# Minibinder swaps against a Xanthomonas formylglycine-generating enzyme family protein

Target sequence: VAAPDFTLFCQATGRCTAQAAATPELARAPVRNISLTLARAYLRWLTIGSGGWRYRLPSDAEWLHAAQAASNWRQAEDSNCVPPNASAGDAARAPVSARGRDANPWGLINLTGNVWEWVSTGTGVQARGGSFSSYWSDCTVQASRADNGSAQPDVGLRVLRELP

Starting binder: SIVVMPDAVFDENGRLRATIYAYDKDTGKASAVAFEVVDDGLEFDLESLEELREEFGFEDDEDFEKFLSEIREILKEYLKHFLS

Predicted starting complex, target first:
Amino acid sequence: VAAPDFTLFCQATGRCTAQAAATPELARAPVRNISLTLARAYLRWLTIGSGGWRYRLPSDAEWLHAAQAASNWRQAEDSNCVPPNASAGDAARAPVSARGRDANPWGLINLTGNVWEWVSTGTGVQARGGSFSSYWSDCTVQASRADNGSAQPDVGLRVLRELP
Amino acid sequence: SIVVMPDAVFDENGRLRATIYAYDKDTGKASAVAFEVVDDGLEFDLESLEELREEFGFEDDEDFEKFLSEIREILKEYLKHFLS
Repeated sequence: VAAPDFTLFCQATGRCTAQAAATPELARAPVRNISLTLARAYLRWLTIGSGGWRYRLPSDAEWLHAAQAASNWRQAEDSNCVPPNASAGDAARAPVSARGRDANPWGLINLTGNVWEWVSTGTGVQARGGSFSSYWSDCTVQASRADNGSAQPDVGLRVLRELP
Repeated sequence: SIVVMPDAVFDENGRLRATIYAYDKDTGKASAVAFEVVDDGLEFDLESLEELREEFGFEDDEDFEKFLSEIREILKEYLKHFLS
């Protein structure tokens, strides 16, 4: 979910303030620094507005299936992660827009790196794929992390829509 | 049932490219369709469209066109900032 798409929800409901893009290159940067409670309100708002189609978090299995793309794909070469040779104390990093990024075989972008993406585990979540703060070796389709749903600077979401 | 995940990226030329991953949970079949945003519309990538049709087994043109209409509406919703 890009920050401007989430901004429509914030403007329509007053539940949040817009996240400003710092540059034109960041215009499609992912939403971050939102709680799971706010993210679920967004998904409900999308569901109500869809005329009968449900929006939800992908399950862990659904996210992994989409990321693997029936292949041995594990990581985009241009993933926004901490590079292999970088020191842990390097300058502050941020998520990027999807512009010019490598896709997986099914055309999905930024599955590895950029921001962690919530996946449903029943009543809770875990995070998948790594972020701009993850070391390169941890920025793969297999990356997962326990998560409590708090607002975090490197965690966002990807939506899944059920068809009737 | 079928589930979908839309995505969008600017390509190297600054054009917005959209894709939609589709997965039929009952059959285990999955495919993706790519779109280009052109003149406030969506243009299918014909190769990916044919692959999806074959993978999901859409033999009836009406059923396939109904499915594509639903996919197109999802992408319009997803791309509200880029479609007028």

All structures and binding outcomes described here were computed, and none was measured.

## The binder's strands and the target surface around W106

Step 1 introduced Y21D and A30L into the starting binder. Y21, on strand 2, had hydrogen-bonded to target H65 and rested against H65, A66, W106 and L108, while A30, on strand 3, touched target W106. Computed binding went down sharply, and both swaps were discarded. No reliable complex emerged. Aspartate probably suited this largely nonpolar patch poorly, though leucine may also have crowded W106.

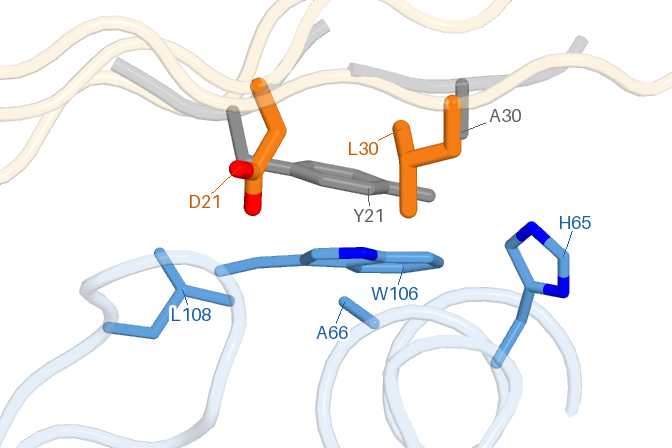
Y21D and A30L beside target H65, A66, W106 and L108, with old side chains gray, new ones orange and target residues blue. In every panel, a dashed line is a polar contact in that particular model; the discussion ignores those that don't recur across predictions.

Step 2 paired V4T with Y21F. V4, on strand 1, had shared a backbone hydrogen bond with target R161 and touched R161 and L163, and Y21 lay in the patch just described. The modelled interaction got stronger, and this variant became the working design. T4 kept the backbone pairing and added a hydrogen bond to the R161 backbone. F21 retained all four target neighbors without the bond to H65, suggesting that the ring mattered more than its hydroxyl.

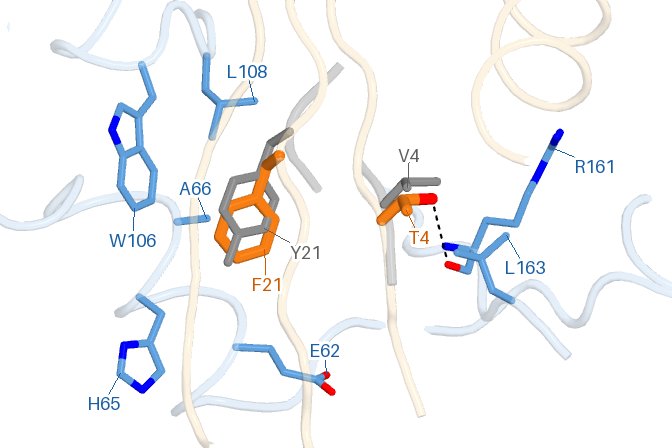
Y21F and V4T with target H65, A66, W106, L108, R161 and L163.

In step 3, D7W accompanied E77Q. Binder D7 had formed a salt bridge with target R158, hydrogen-bonded to the I109 backbone and touched L108 and I109. E77, on helix 2, only grazed target Y55 and R161. The variant was a far poorer predicted binder and was dropped. Its placement was uncertain, but replacing a well-connected carboxylate with a bulky ring seemed the likelier cause.

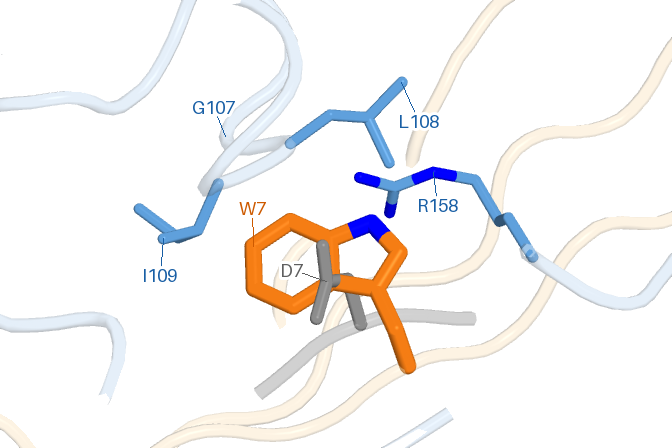
D7W near target L108, I109 and R158.

Step 4 combined M5S and F67W. Binder M5 had lain against target R158 and L160, and F67, on helix 2, against target L163. Computed binding fell steeply, so neither swap was kept. Without a dependable structure, either lost nonpolar surface at position 5 or extra bulk at 67 could have been responsible.

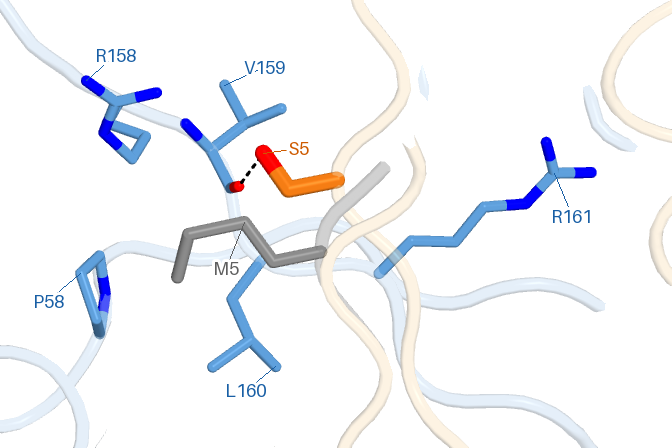
M5S alongside target P58, R158 and L160.

Step 5 placed glutamate at two sites, through T4E and H81E. T4 had bonded to the backbone of target R161 and touched L163, while H81, on helix 2, contacted target D5. The modelled interaction became much weaker, and the working design stood. No trustworthy pose was found. E81 may have repelled D5, and glutamate also favors a strand less than threonine does.

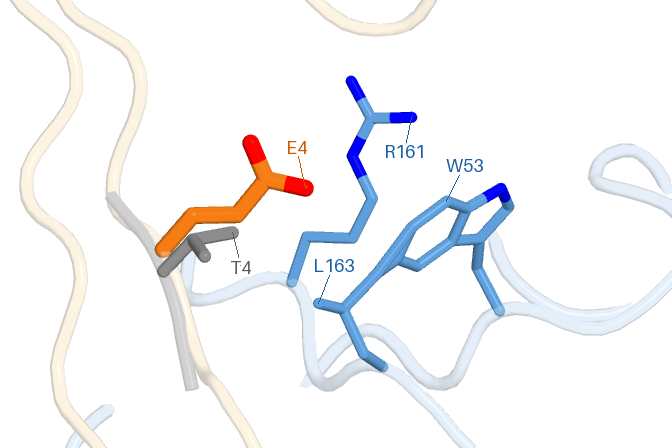
T4E near target W53, R161 and L163.

Step 6 tested F21G with A30V. The F21 ring had covered target H65, A66, W106 and L108, and A30 adjoined W106. The result, a much poorer predicted binder, was set aside. It could not be placed with confidence. Glycine would have emptied the patch and loosened strand 2, although the valine's effect could not be separated.

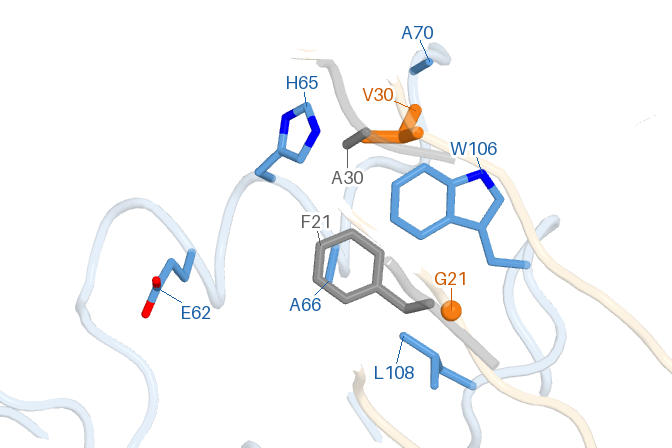
F21G and A30V facing target H65, A66, W106 and L108.

## Helix 2 and the strand 1 edge

Step 7 made R17S and I74L. R17, on strand 2, had only brushed target G100 and R101, whereas I74, on helix 2, sat against target W53, R161 and L163. Computed binding dropped heavily, and the pair was rejected. No convincing complex formed. The site may have required isoleucine's particular shape, or R17 may have mattered in ways its contacts did not show.

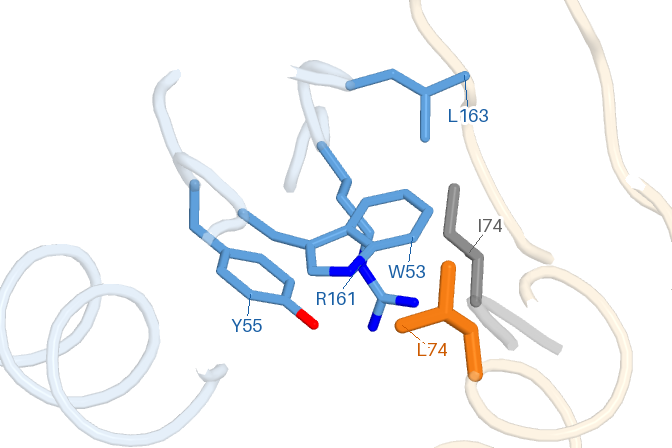
I74L among target W53, R161 and L163.

In step 8, V3R was joined by S31I. V3, on strand 1, had touched target L160 and E162, and S31, on strand 3, lay at the fringe of target W106. The modelled interaction weakened greatly, and both swaps were abandoned. The binding mode was unresolved. Although E162 offered an opposite charge, arginine may have been too long and polar to replace a compact valine beside L160.

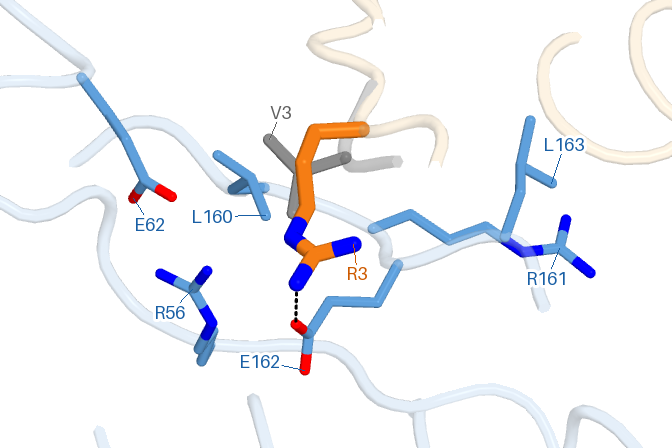
V3R beside target R56, L160 and E162.

Step 9 brought K25R and H81K. K25, in a binder loop, had sat near the like charge of target R56, and H81 touched target D5. Computed binding went up, and both swaps entered the working design. R25 formed a salt bridge with target E162, and K81 formed one with D5. These attractions apparently outweighed the nearness of target R56 and R28, respectively, though neither swap was tested alone.

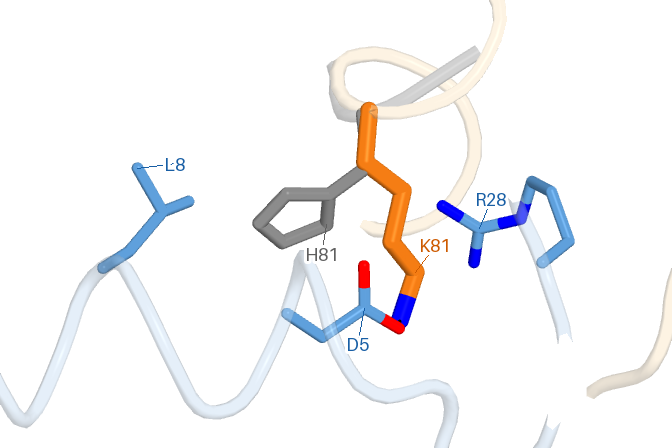
H81K with target D5, L8 and R28.

## The patch around target H65 and A66

Step 10 combined M5F and A30S. Binder M5 had by then rested on target P58, R158 and L160, and A30 on target W106. This was a far poorer predicted binder and was not retained. F5 gave up P58 and reached A66 and L108, while S30 left W106 and hydrogen-bonded to target H65. The new contacts did not explain the decline, though a rigid ring may have fitted less well than flexible methionine.

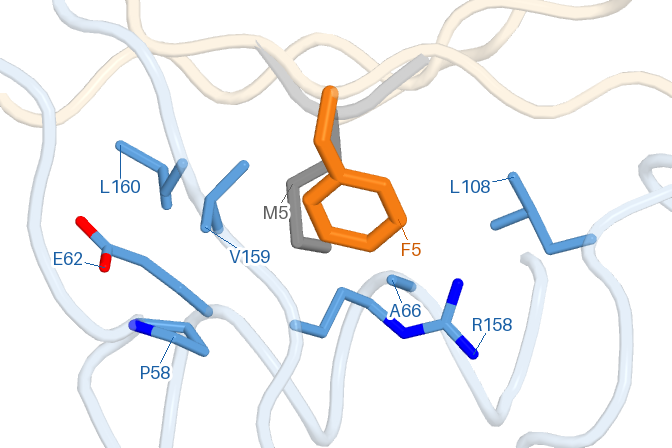
M5F near target P58, A66, L108, R158 and L160.

Step 11 tried V9L with F21L. V9, on strand 1, had contacted target A98, R99, G100 and I109, and F21 occupied its usual patch. Computed binding went far down, leaving the working design unchanged. L9 lost A98 and R99, L21 lost H65, and binder T19 lost its hydrogen bond to the W106 backbone. Despite a few contacts gained elsewhere, the leucines appeared to match these surfaces less closely.

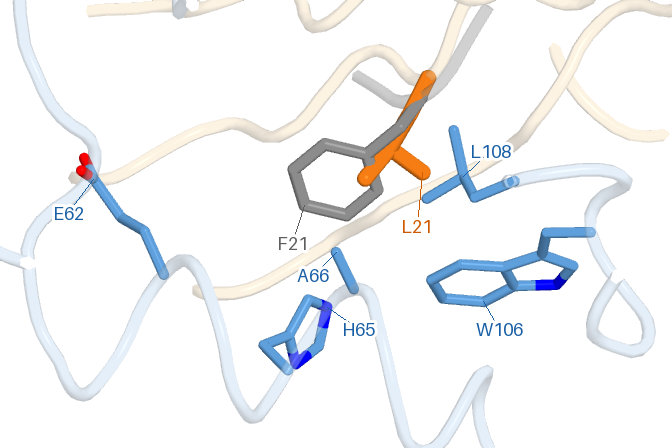
F21L against target H65, A66, W106 and L108.

## The target's R161 strand and the interface rim

Step 12 introduced T4R and R25W. T4 had paired with target R161 and touched L163, while R25 bridged to target E162 near R56. The modelled interaction was much weaker, and the swaps were discarded. No reliable pose resulted. Arginine at position 4 may have repelled R161, and tryptophan could not have preserved the salt bridge.

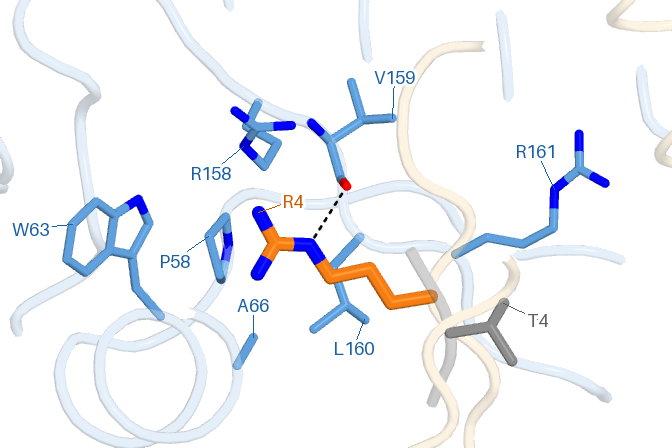
T4R near target R158, V159, L160 and R161.

Step 13 paired T4A, at the same site beside R161 and L163, with F82E. F82, on helix 2, had leaned on target R28. Computed binding went down, and neither swap was kept. A4 retained only the backbone pairing, and E82 found no steady partner despite being opposite in charge to R28. The binder shifted, gaining some contacts but pulling D7 away from target L108 and I109, which plausibly contributed to the loss.

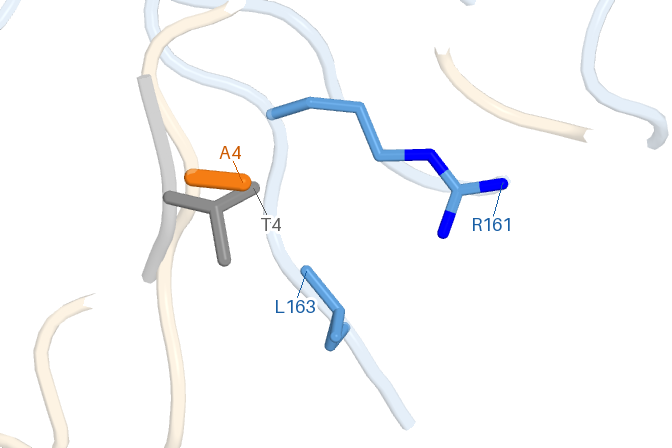
T4A beside target R161 and L163.

In step 14, T19A came with E73P. T19, on strand 2, had hydrogen-bonded to the backbone of target W106 and touched G107 and L108. E73, on helix 2, contacted target W53. The variant proved a much poorer predicted binder and was dropped. Its pose was indeterminate. Alanine lacked the hydroxyl, and proline probably disrupted the helix.

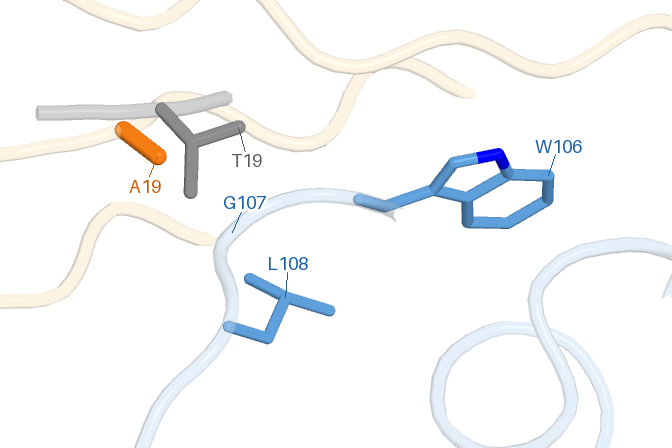
T19A next to target W106, G107 and L108.

Step 15 made A30V and K81N. A30 had touched target W106, and K81 held a salt bridge with target D5 near R28. Computed binding declined sharply, so the working design remained. No credible complex was obtained. Asparagine removed the charge pairing, and valine, present in a second large loss, may have been too bulky beside W106.

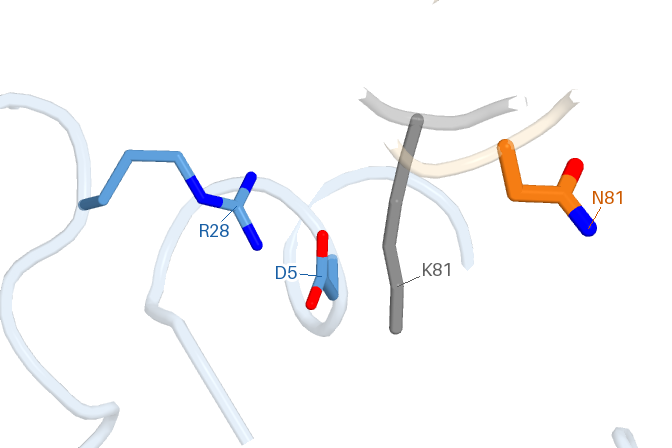
K81N with target D5 and R28, shown with the variant laid onto the earlier design's pose.

Step 16 tested Y23R and I74R. Y23, on strand 2, had lain against target E62 and H65, and I74 against target W53, R161 and L163. The modelled interaction got far weaker, and both arginines were rejected. The binder had no well-defined placement. A positive charge beside R161 was a plausible liability, as was losing the ring over H65.

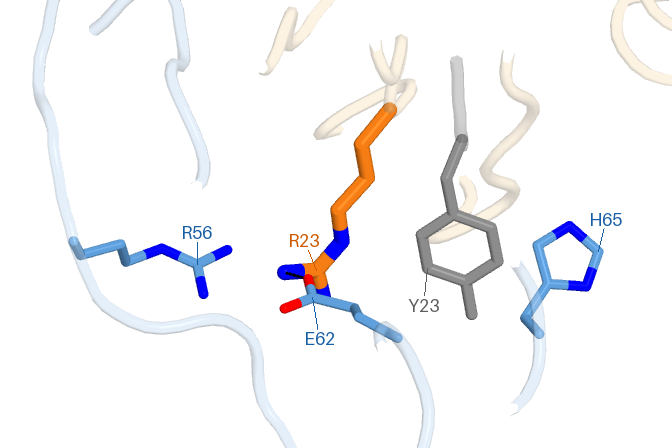
Y23R near target R56, E62 and H65.

## The margins of target W106, R161 and L163

Step 17 combined P6S on strand 1 with A34F on strand 3. Neither old residue had made steady target contact. The variant was a better predicted binder and became the working design. S6 hydrogen-bonded to target R161, and F34 settled against target W106. T4 traded its extra bond to the R161 backbone for one to the side chain, and binder E70 gained a hydrogen bond to target W53. Two idle positions now engaged the target, which probably outweighed contacts lost by binder M5 and T19.

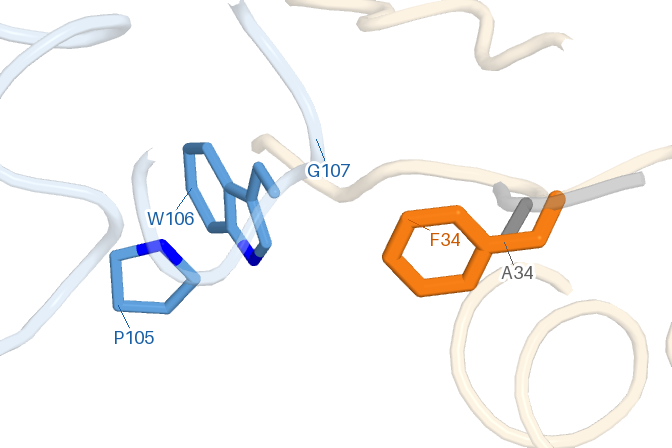
A34F beside target P105, W106 and G107.

Step 18 introduced R17V on strand 2 and I71M on helix 2, replacing residues without persistent target contacts. Computed binding was essentially unchanged, and the swaps were not adopted. V17 remained unengaged and M71 only skimmed target L163, so both positions seemed peripheral.

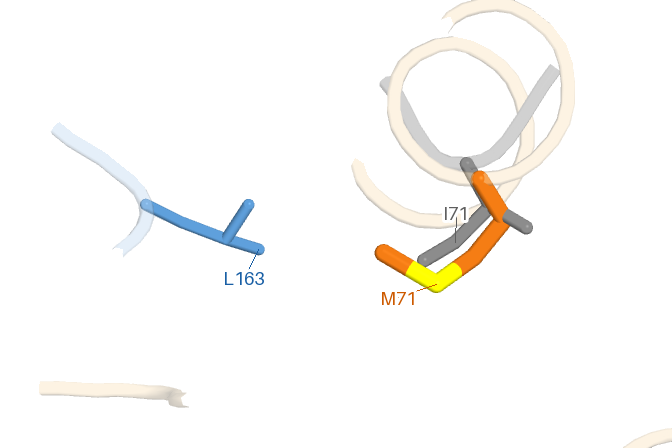
I71M near target L163.

## The resulting interface

The best design was that of step 17, carrying V4T, P6S, Y21F, K25R, A34F and H81K. It was a far better predicted binder than the start, with a confidently modelled interface.

Final binder: SIVTMSDAVFDENGRLRATIFAYDRDTGKASAVFFEVVDDGLEFDLESLEELREEFGFEDDEDFEKFLSEIREILKEYLKKFLS

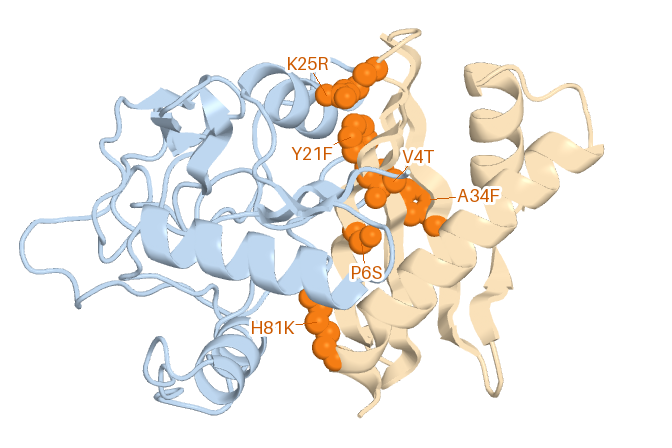
The whole final complex, with the target pale blue, the binder pale orange and side chains that differ from the start as orange spheres.

Because swaps came in pairs, preferences at single positions remained inferences. The predictions favored a first strand paired with the backbone of target R161 and L163, with compact V3, hydroxyl-bearing T4 and S6, and flexible, nonpolar M5. Binder D7 supplied a carboxylate for target R158, and V9 fitted beside target R99, G100 and I109.

Around target H65 and W106, they favored aromatic rings at binder positions 21, 23 and 34, a hydroxyl at 19 and a small alanine at 30. On helix 2, I74 met target W53, R161 and L163, and F82 covered R28. Positive side chains suited binder position 81, facing target D5, and position 25, which bridged to target E62 in the final model.

Changes to avoid, on these predictions, included charge at binder positions 3, 4, 21 and 74, loss of the ring at 21 or the carboxylate at 7, larger side chains at 30, and proline within helix 2. Even conservative swaps to leucine at 9, 21 and 74 accompanied large drops in computed binding, suggesting that these sites needed the matching shape as well as nonpolar character.